# Side-chain replacements in a minibinder against L-erythro-3,5-diaminohexanoate dehydrogenase

The target is bacterial L-erythro-3,5-diaminohexanoate dehydrogenase.

Target sequence: MAIGHRYGLHRVLEPPGALPQPAWRLDNDPTKRFASELVLDVERLNVDAASFRQILGEVGADEAAVAARIAAIVAERGKLHNPVTGSGGMLIGRVREIGPAHPATGQLAPGDRVATLVSLTLTPLHLRRIRRVHLASGQVEAEGTAILFASGVWARLPDDVPERVALAVLDVCGAPALTARLVQPGDTVLVLGAGGKSACQLT

Starting binder: HDDDRIYRIYVIIISEDDDGIVTVNVILNQVTEDEDGNLTIILRIERFRLDPDEDGISREELDRRIRRFIRRAIEEFERELQ

In silico complex, binder last:
Amino acid sequence: MAIGHRYGLHRVLEPPGALPQPAWRLDNDPTKRFASELVLDVERLNVDAASFRQILGEVGADEAAVAARIAAIVAERGKLHNPVTGSGGMLIGRVREIGPAHPATGQLAPGDRVATLVSLTLTPLHLRRIRRVHLASGQVEAEGTAILFASGVWARLPDDVPERVALAVLDVCGAPALTARLVQPGDTVLVLGAGGKSACQLT
Amino acid sequence: HDDDRIYRIYVIIISEDDDGIVTVNVILNQVTEDEDGNLTIILRIERFRLDPDEDGISREELDRRIRRFIRRAIEEFERELQ
Repeated sequence: MAIGHRYGLHRVLEPPGALPQPAWRLDNDPTKRFASELVLDVERLNVDAASFRQILGEVGADEAAVAARIAAIVAERGKLHNPVTGSGGMLIGRVREIGPAHPATGQLAPGDRVATLVSLTLTPLHLRRIRRVHLASGQVEAEGTAILFASGVWARLPDDVPERVALAVLDVCGAPALTARLVQPGDTVLVLGAGGKSACQLT
Repeated sequence: HDDDRIYRIYVIIISEDDDGIVTVNVILNQVTEDEDGNLTIILRIERFRLDPDEDGISREELDRRIRRFIRRAIEEFERELQ
């Protein structure tokens, strides 16, 4: 099994030699394995607000039309990188496989729920199906495979917090002023949840 | 109102720079979800920095200090919301 590059150069198709974020097209083949990769089963996407607004303006506020546009972008580029706005988003998925050279070895296990804390613009993504597009929030329920490179930052999520809430919080934390200054490669990110009940628990 | 759902989500980021300086950011969130599904987020950030080599502390003591800081930050946040 090839190791792959910690920044994902091995997944760049167009142009060769570019980093994944500025590349036009990534190799999102879900059957390829590299020892430095974390493989996620996609559950939910959070499309960047500017990108989602642009898509709504382009195709209208129609769930099926928006889903088709998102799928078309991912099919063409191998990632969710809006060619008009240049922005992407983040996702939640479950760990499918942990490459033996990936830093998450020993920290994550298959089935763990994980949020990606790097842009979808640098994340190889293969969508099998879009189940729902939530037009008000820009969240997308989907099935597929995502690749998190060794340089990628992730957060393990508690099972008792709904994904829609976790993504909203992480999107706020991902605002340029907070996340861009707080999260770097090699950081450890922990997410703790106090369930979706009254605030009286343990408080 | 009693129909609102409340979640508390704490995002802890532990980083170490090239000089060995450790930074802990505790991002404290209370999320209120109303009947229509609208979310309101109250956010607080607490930061702790330590150079374990300059202070001469072990990794075990560093871990204890980080855990204590996180616990204090959470307790103070939750107390302020009551």

All structures and changes in binding described here are computed predictions, not measurements.

## 1. Val31→Lys and Glu78→Val

In the starting binder, our first reference, Val31 on strand 2 rests against target Val165, while Glu78 on the helix has no steady contact. With these replacements, the binder is predicted to bind less readily. No reliable complex emerges. A charge beside nonpolar Val165 may be responsible, though the two changes cannot be separated.

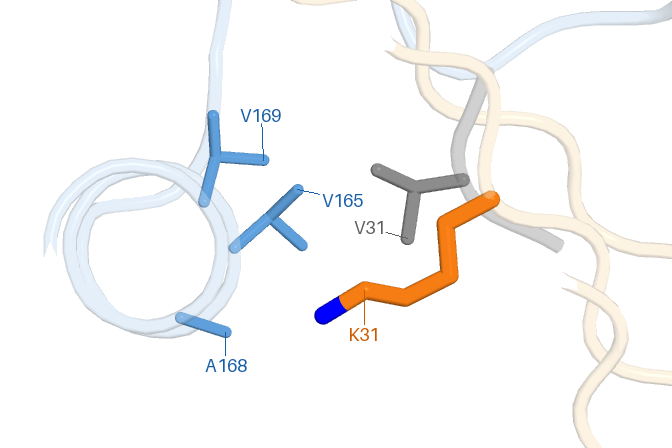
Val31→Lys overlaid on the reference pose, with the old side chain gray, the new one orange, and target Val165, Ala168 and Val169 blue. The close-ups each come from a single predicted structure, whose polar contacts are dashed; only those that persist from model to model count as bonds in the text.

## 2. Tyr7→Asn and Tyr10→Ile

On binder strand 1, Tyr7 lies against target Pro162, Val165 and Gly196, and Tyr10 meets target Leu192 through packing and a backbone hydrogen bond. Put simply, the variant is expected to stick less tightly. Its placement is uncertain, perhaps because smaller side chains cannot cover the same surface as the rings.

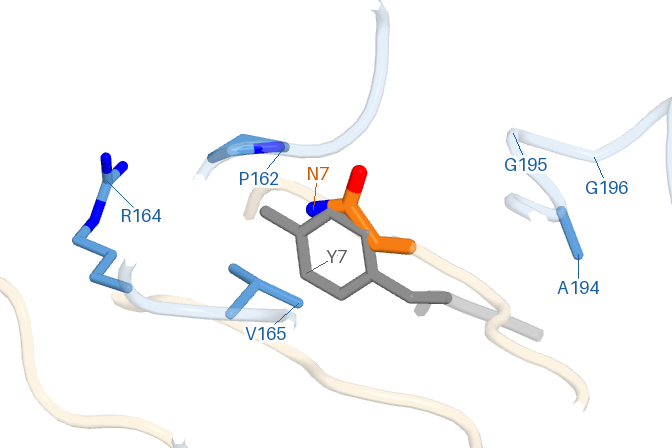
Tyr7→Asn near target Pro162, Val165 and Gly196.

## 3. Leu43→Arg and Arg71→Trp

Binder Leu43, on strand 3, grazes target Val172; helical Arg71 has no lasting partner. The model suggests that these replacements raise affinity, and the variant becomes the reference. Arg43 packs against Val172 and hydrogen-bonds to the backbone of target Val169, while Trp71 leans on target Lys197. Either arginine's reach or tryptophan's broad face could explain the gain.

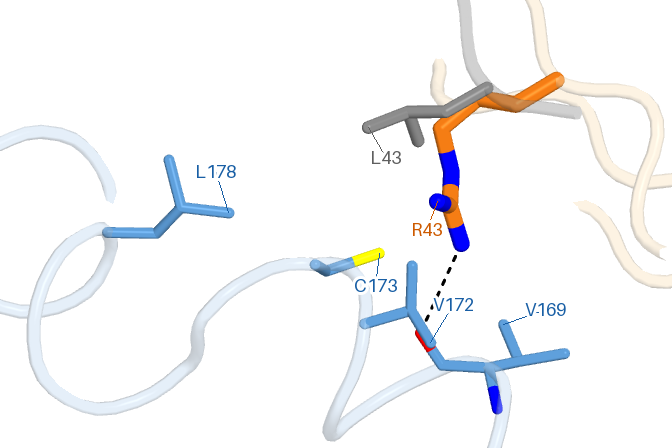
Leu43→Arg near target Val169 and Val172.

## 4. Arg8→His and Arg59→Lys

Binder Arg8, on strand 1, pairs its backbone with target Ala194; helical Arg59 makes no steady contact. For this variant, we would expect binding about on par with the reference, which stays. His8 keeps the hydrogen bond and also touches target Ser198, suggesting that arginine is dispensable here.

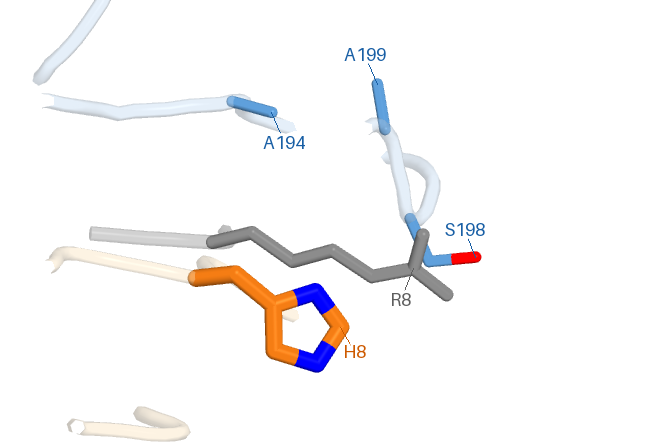
Arg8→His near target Ala194, Ser198 and Ala199.

## 5. Tyr10→Trp and Val11→Arg

Binder Tyr10 pairs with target Leu192 and lies against it and Gly196; Val11 touches target Leu170. What these replacements produce is far weaker predicted binding, with no dependable pose. Arginine probably forces a charge into a nonpolar contact, although the larger ring may also interfere.

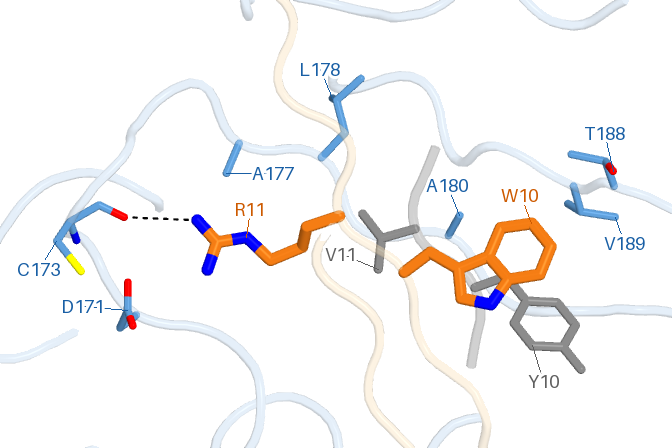
Tyr10→Trp and Val11→Arg with target residues including Cys173, Leu178 and Val189.

## 6. Arg43→Leu and Arg67→Gln

Binder Arg43 engages the target's Val169 backbone and Val172, and helical Arg67 brushes target Cys200. So altered, the binder is predicted to bind less readily. Leu43 only skims Val172, and Gln67 has no steady contact. Leucine's side chain cannot donate a hydrogen bond, a plausible cause, though position 67 may contribute.

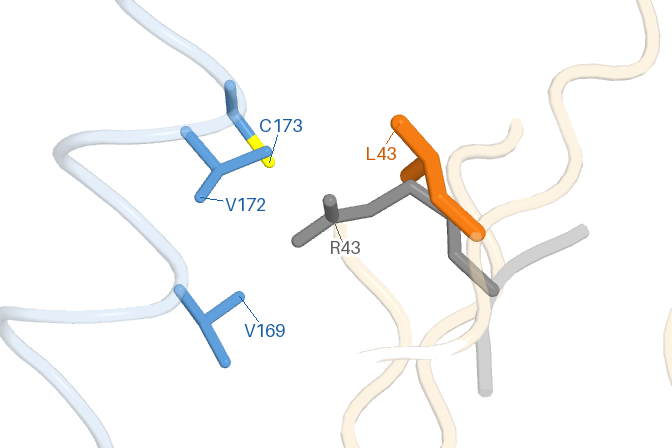
Arg43→Leu near target Val169, Val172 and Cys173.

## 7. Ile13→Ala and Asn29→Leu

Binder Ile13, on strand 1, nestles among target Leu182, Val183 and Val189; Asn29, on strand 2, touches target Val169. In short, the modelled variant sticks far less tightly. It finds no convincing pose. Alanine probably leaves the hydrophobic cluster underfilled, but Leu29 could share the blame.

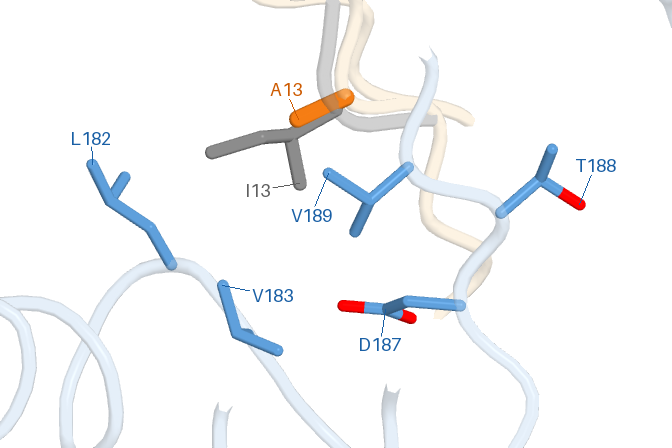
Ile13→Ala overlaid on the reference pose, near target Leu182, Val183 and Val189.

## 8. Arg8→Leu and Leu50→Ile

Binder Arg8 forms its backbone bond with target Ala194, while Leu50 on strand 3 has no regular partner. The model suggests higher affinity than before, so both replacements are carried forward. Leu8 keeps that bond and Ile50 remains unengaged. Elsewhere, binder Asp4 and Arg5 gain hydrogen bonds to the backbones of target Ala199 and Gly196, respectively, so the benefit may be indirect.

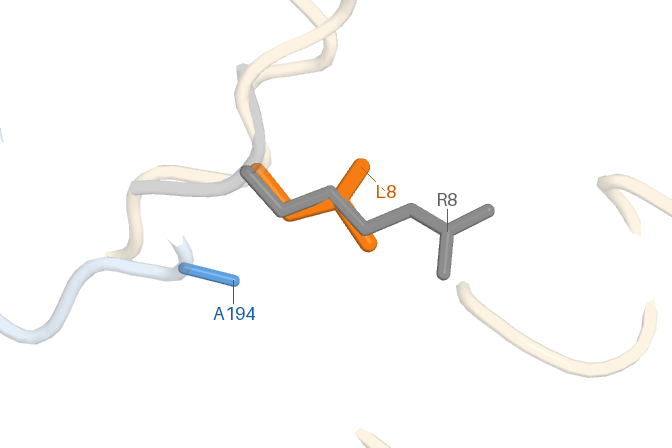
Arg8→Leu beside target Ala194.

## 9. Arg43→Gln

Binder Arg43 still bonds to the target's Val169 backbone and lies against Val172. For this variant, we would expect weaker binding than the reference's. Gln43 loses the bond and only brushes target Val172 and Cys173. This lone replacement isolates position 43, where arginine's length or charge appears to matter beyond mere polarity.

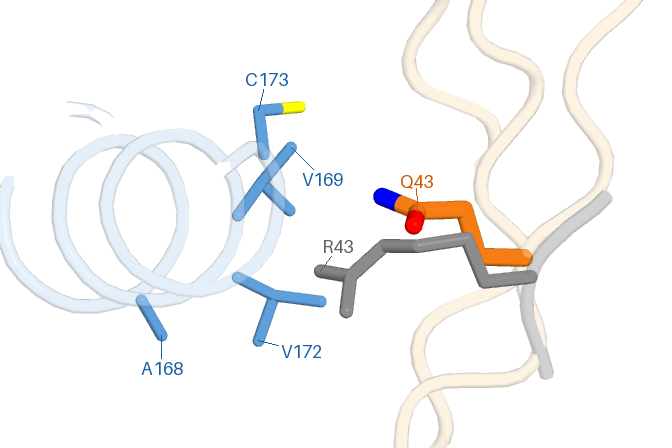
Arg43→Gln near target Val169, Val172 and Cys173.

## 10. Leu8→Pro

Binder Leu8 meets target Ala194 backbone to backbone. What proline produces here is tighter predicted binding, giving a new reference. Pro8, which has no amide hydrogen, packs against Ala194 without the hydrogen bond, and the bonds from binder Asp4 and Arg5 disappear too. On the helix, however, Arg67 now hydrogen-bonds to target Thr203 and Ile70 touches target Cys200. Closer seating of the helix may outweigh the losses.

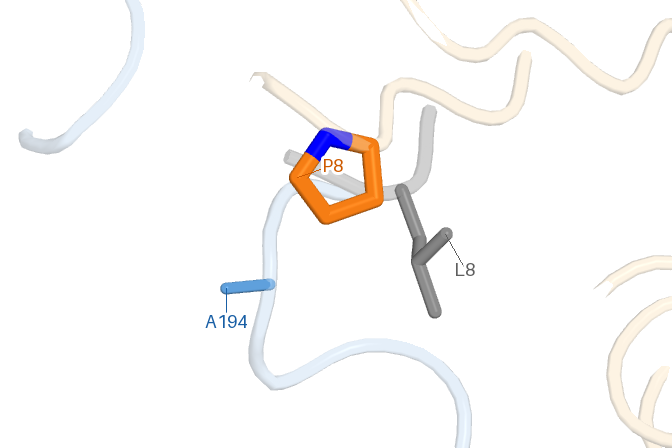
Leu8→Pro beside target Ala194.

## 11. Val11→Ala and Arg43→Glu

Binder Val11 rests on target Leu170, and Arg43, now without its hydrogen bond, on target Val172. Carrying both replacements, the binder is predicted to bind far less readily. It cannot be placed with confidence. Reduced nonpolar bulk and a reversed charge are both plausible causes.

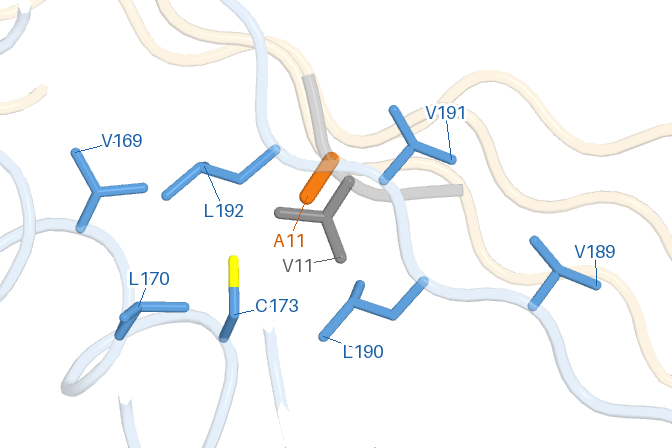
Val11→Ala near target Leu170, Cys173 and Val191.

## 12. Arg43→Thr and Trp71→Arg

Binder Arg43 contacts target Val172, while Trp71 spreads across target Lys197, Cys200 and Gln201. Put simply, the variant is expected to stick far less tightly. Neither new residue holds a contact, and binder Arg67 lets go of target Thr203. Threonine is probably too short, and arginine may be repelled by Lys197.

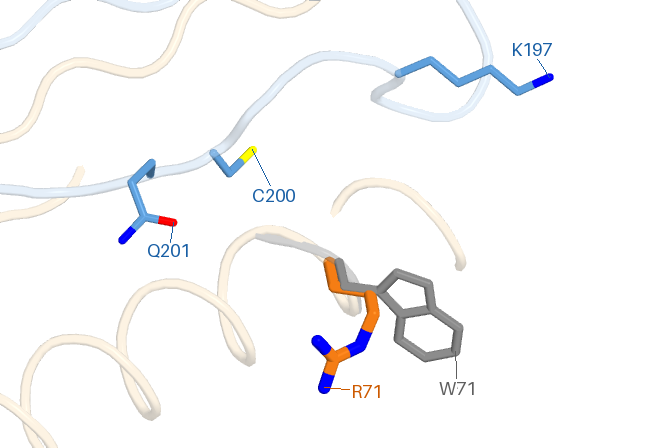
Trp71→Arg near target Lys197, Cys200 and Gln201.

## 13. Gln30→His and Glu60→Arg

Neither Gln30, on binder strand 2, nor Glu60, on the helix, steadily touches the target. The model suggests that the replacements leave affinity higher, and the variant becomes the reference. Both new residues remain unengaged, while binder Arg67 moves from target Thr203 to Leu202. The contacts do not clearly explain the gain.

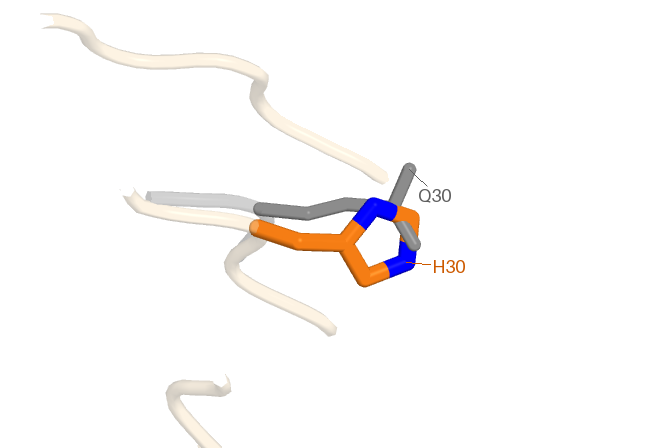
Gln30→His, with no target residue close enough to draw.

## 14. Ile45→Thr and Glu78→Asp

Binder Ile45, on strand 3, has no steady contact in this reference, whereas Glu78 now forms a salt bridge with target Lys197. Here we would expect binding roughly equal to the reference's, and neither replacement is kept. Asp78 preserves the bridge, suggesting that either acidic side chain can reach the lysine.

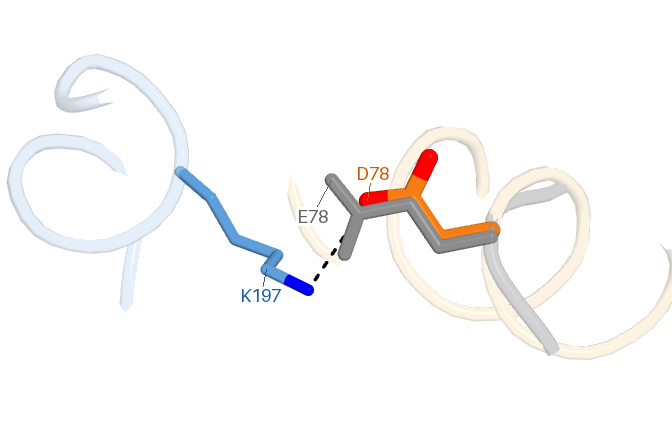
Glu78→Asp beside target Lys197.

## 15. Glu33→Tyr and Arg43→His

Binder Glu33, on strand 2, forms a salt bridge with target Arg164; Arg43 now only skims target Ala168 and Val169. What this pair produces is far weaker computed binding, without a trustworthy pose. Neutral tyrosine cannot sustain the bridge, a likely cost, though the shorter histidine may add to it.

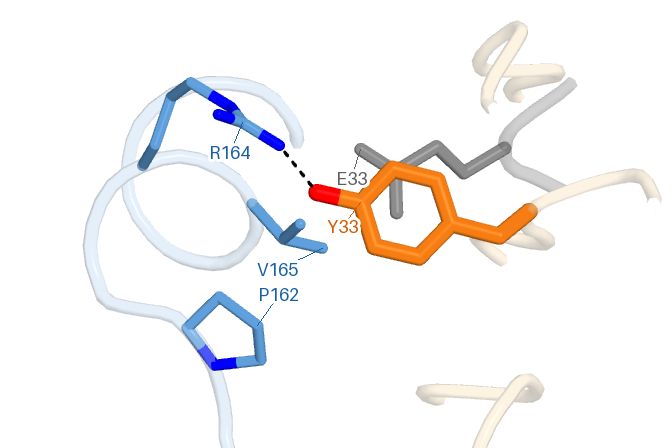
Glu33→Tyr near target Pro162, Arg164 and Val165.

## 16. Ser15→Thr and Leu39→Val

Binder Ser15, on strand 1, hydrogen-bonds to target Asp187, and Leu39, on strand 3, grazes target Ala168. With these replacements, the binder is predicted to bind far less readily. Thr15 keeps the bond and adds packing against Asp187, Val39 has no steady contact, and binder Arg67 leaves target Leu202. These modest shifts do not explain so large a loss.

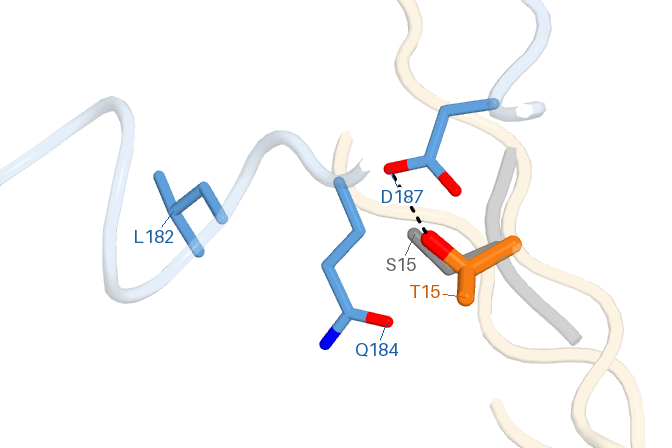
Ser15→Thr near target Leu182, Gln184 and Asp187.

## What the target wants from a binder

Variant 13 is the best overall, with a confidently modelled interface and far better predicted binding than the start. It carries Arg8→Pro, Gln30→His, Leu43→Arg, Leu50→Ile, Glu60→Arg and Arg71→Trp.

Final binder: HDDDRIYPIYVIIISEDDDGIVTVNVILNHVTEDEDGNLTIIRRIERFRIDPDEDGISRRELDRRIRRFIWRAIEEFERELQ

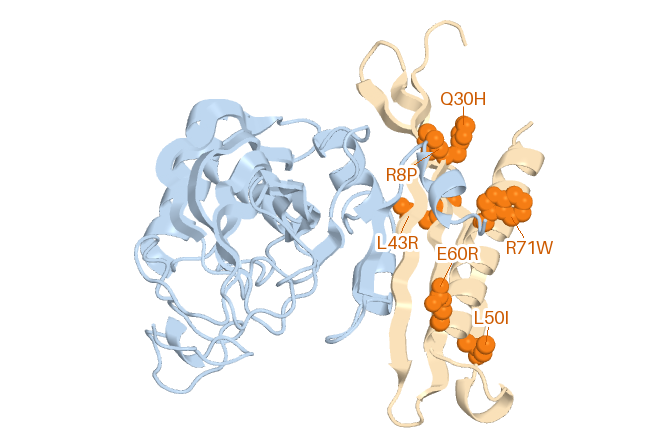
The final complex, with the target pale blue, the binder pale orange, and side chains that differ from the start as orange spheres.

The predictions favor a binder strand whose Tyr10, Ile12 and Ile14 pair backbones with target Leu192, Leu190 and Thr188. Aromatic or branched nonpolar side chains at binder positions 7, 9 to 13 and 31 cover the adjoining hydrophobic surface, and proline is preferred to leucine at 8. Binder Arg67, Ile70, Trp71 and Ile74 add a helical face against the target's Lys197 to Leu202 stretch.

Among polar residues, the favored design has acids at binder positions 33 and 78, opposite target Arg164 and Lys197, and serine at 15, opposite target Asp187. Arginine is preferred at 43 despite its light final contact: every variant removing it fares worse, although only glutamine is tested alone.

The predictions discourage charges at binder positions 11 and 31, smaller side chains at 7, 11 and 13, and loss of Glu33 or Trp71. They also disfavor the seemingly mild combination of Ser15→Thr and Leu39→Val. These cautions all come from paired replacements, so each position's share remains an inference.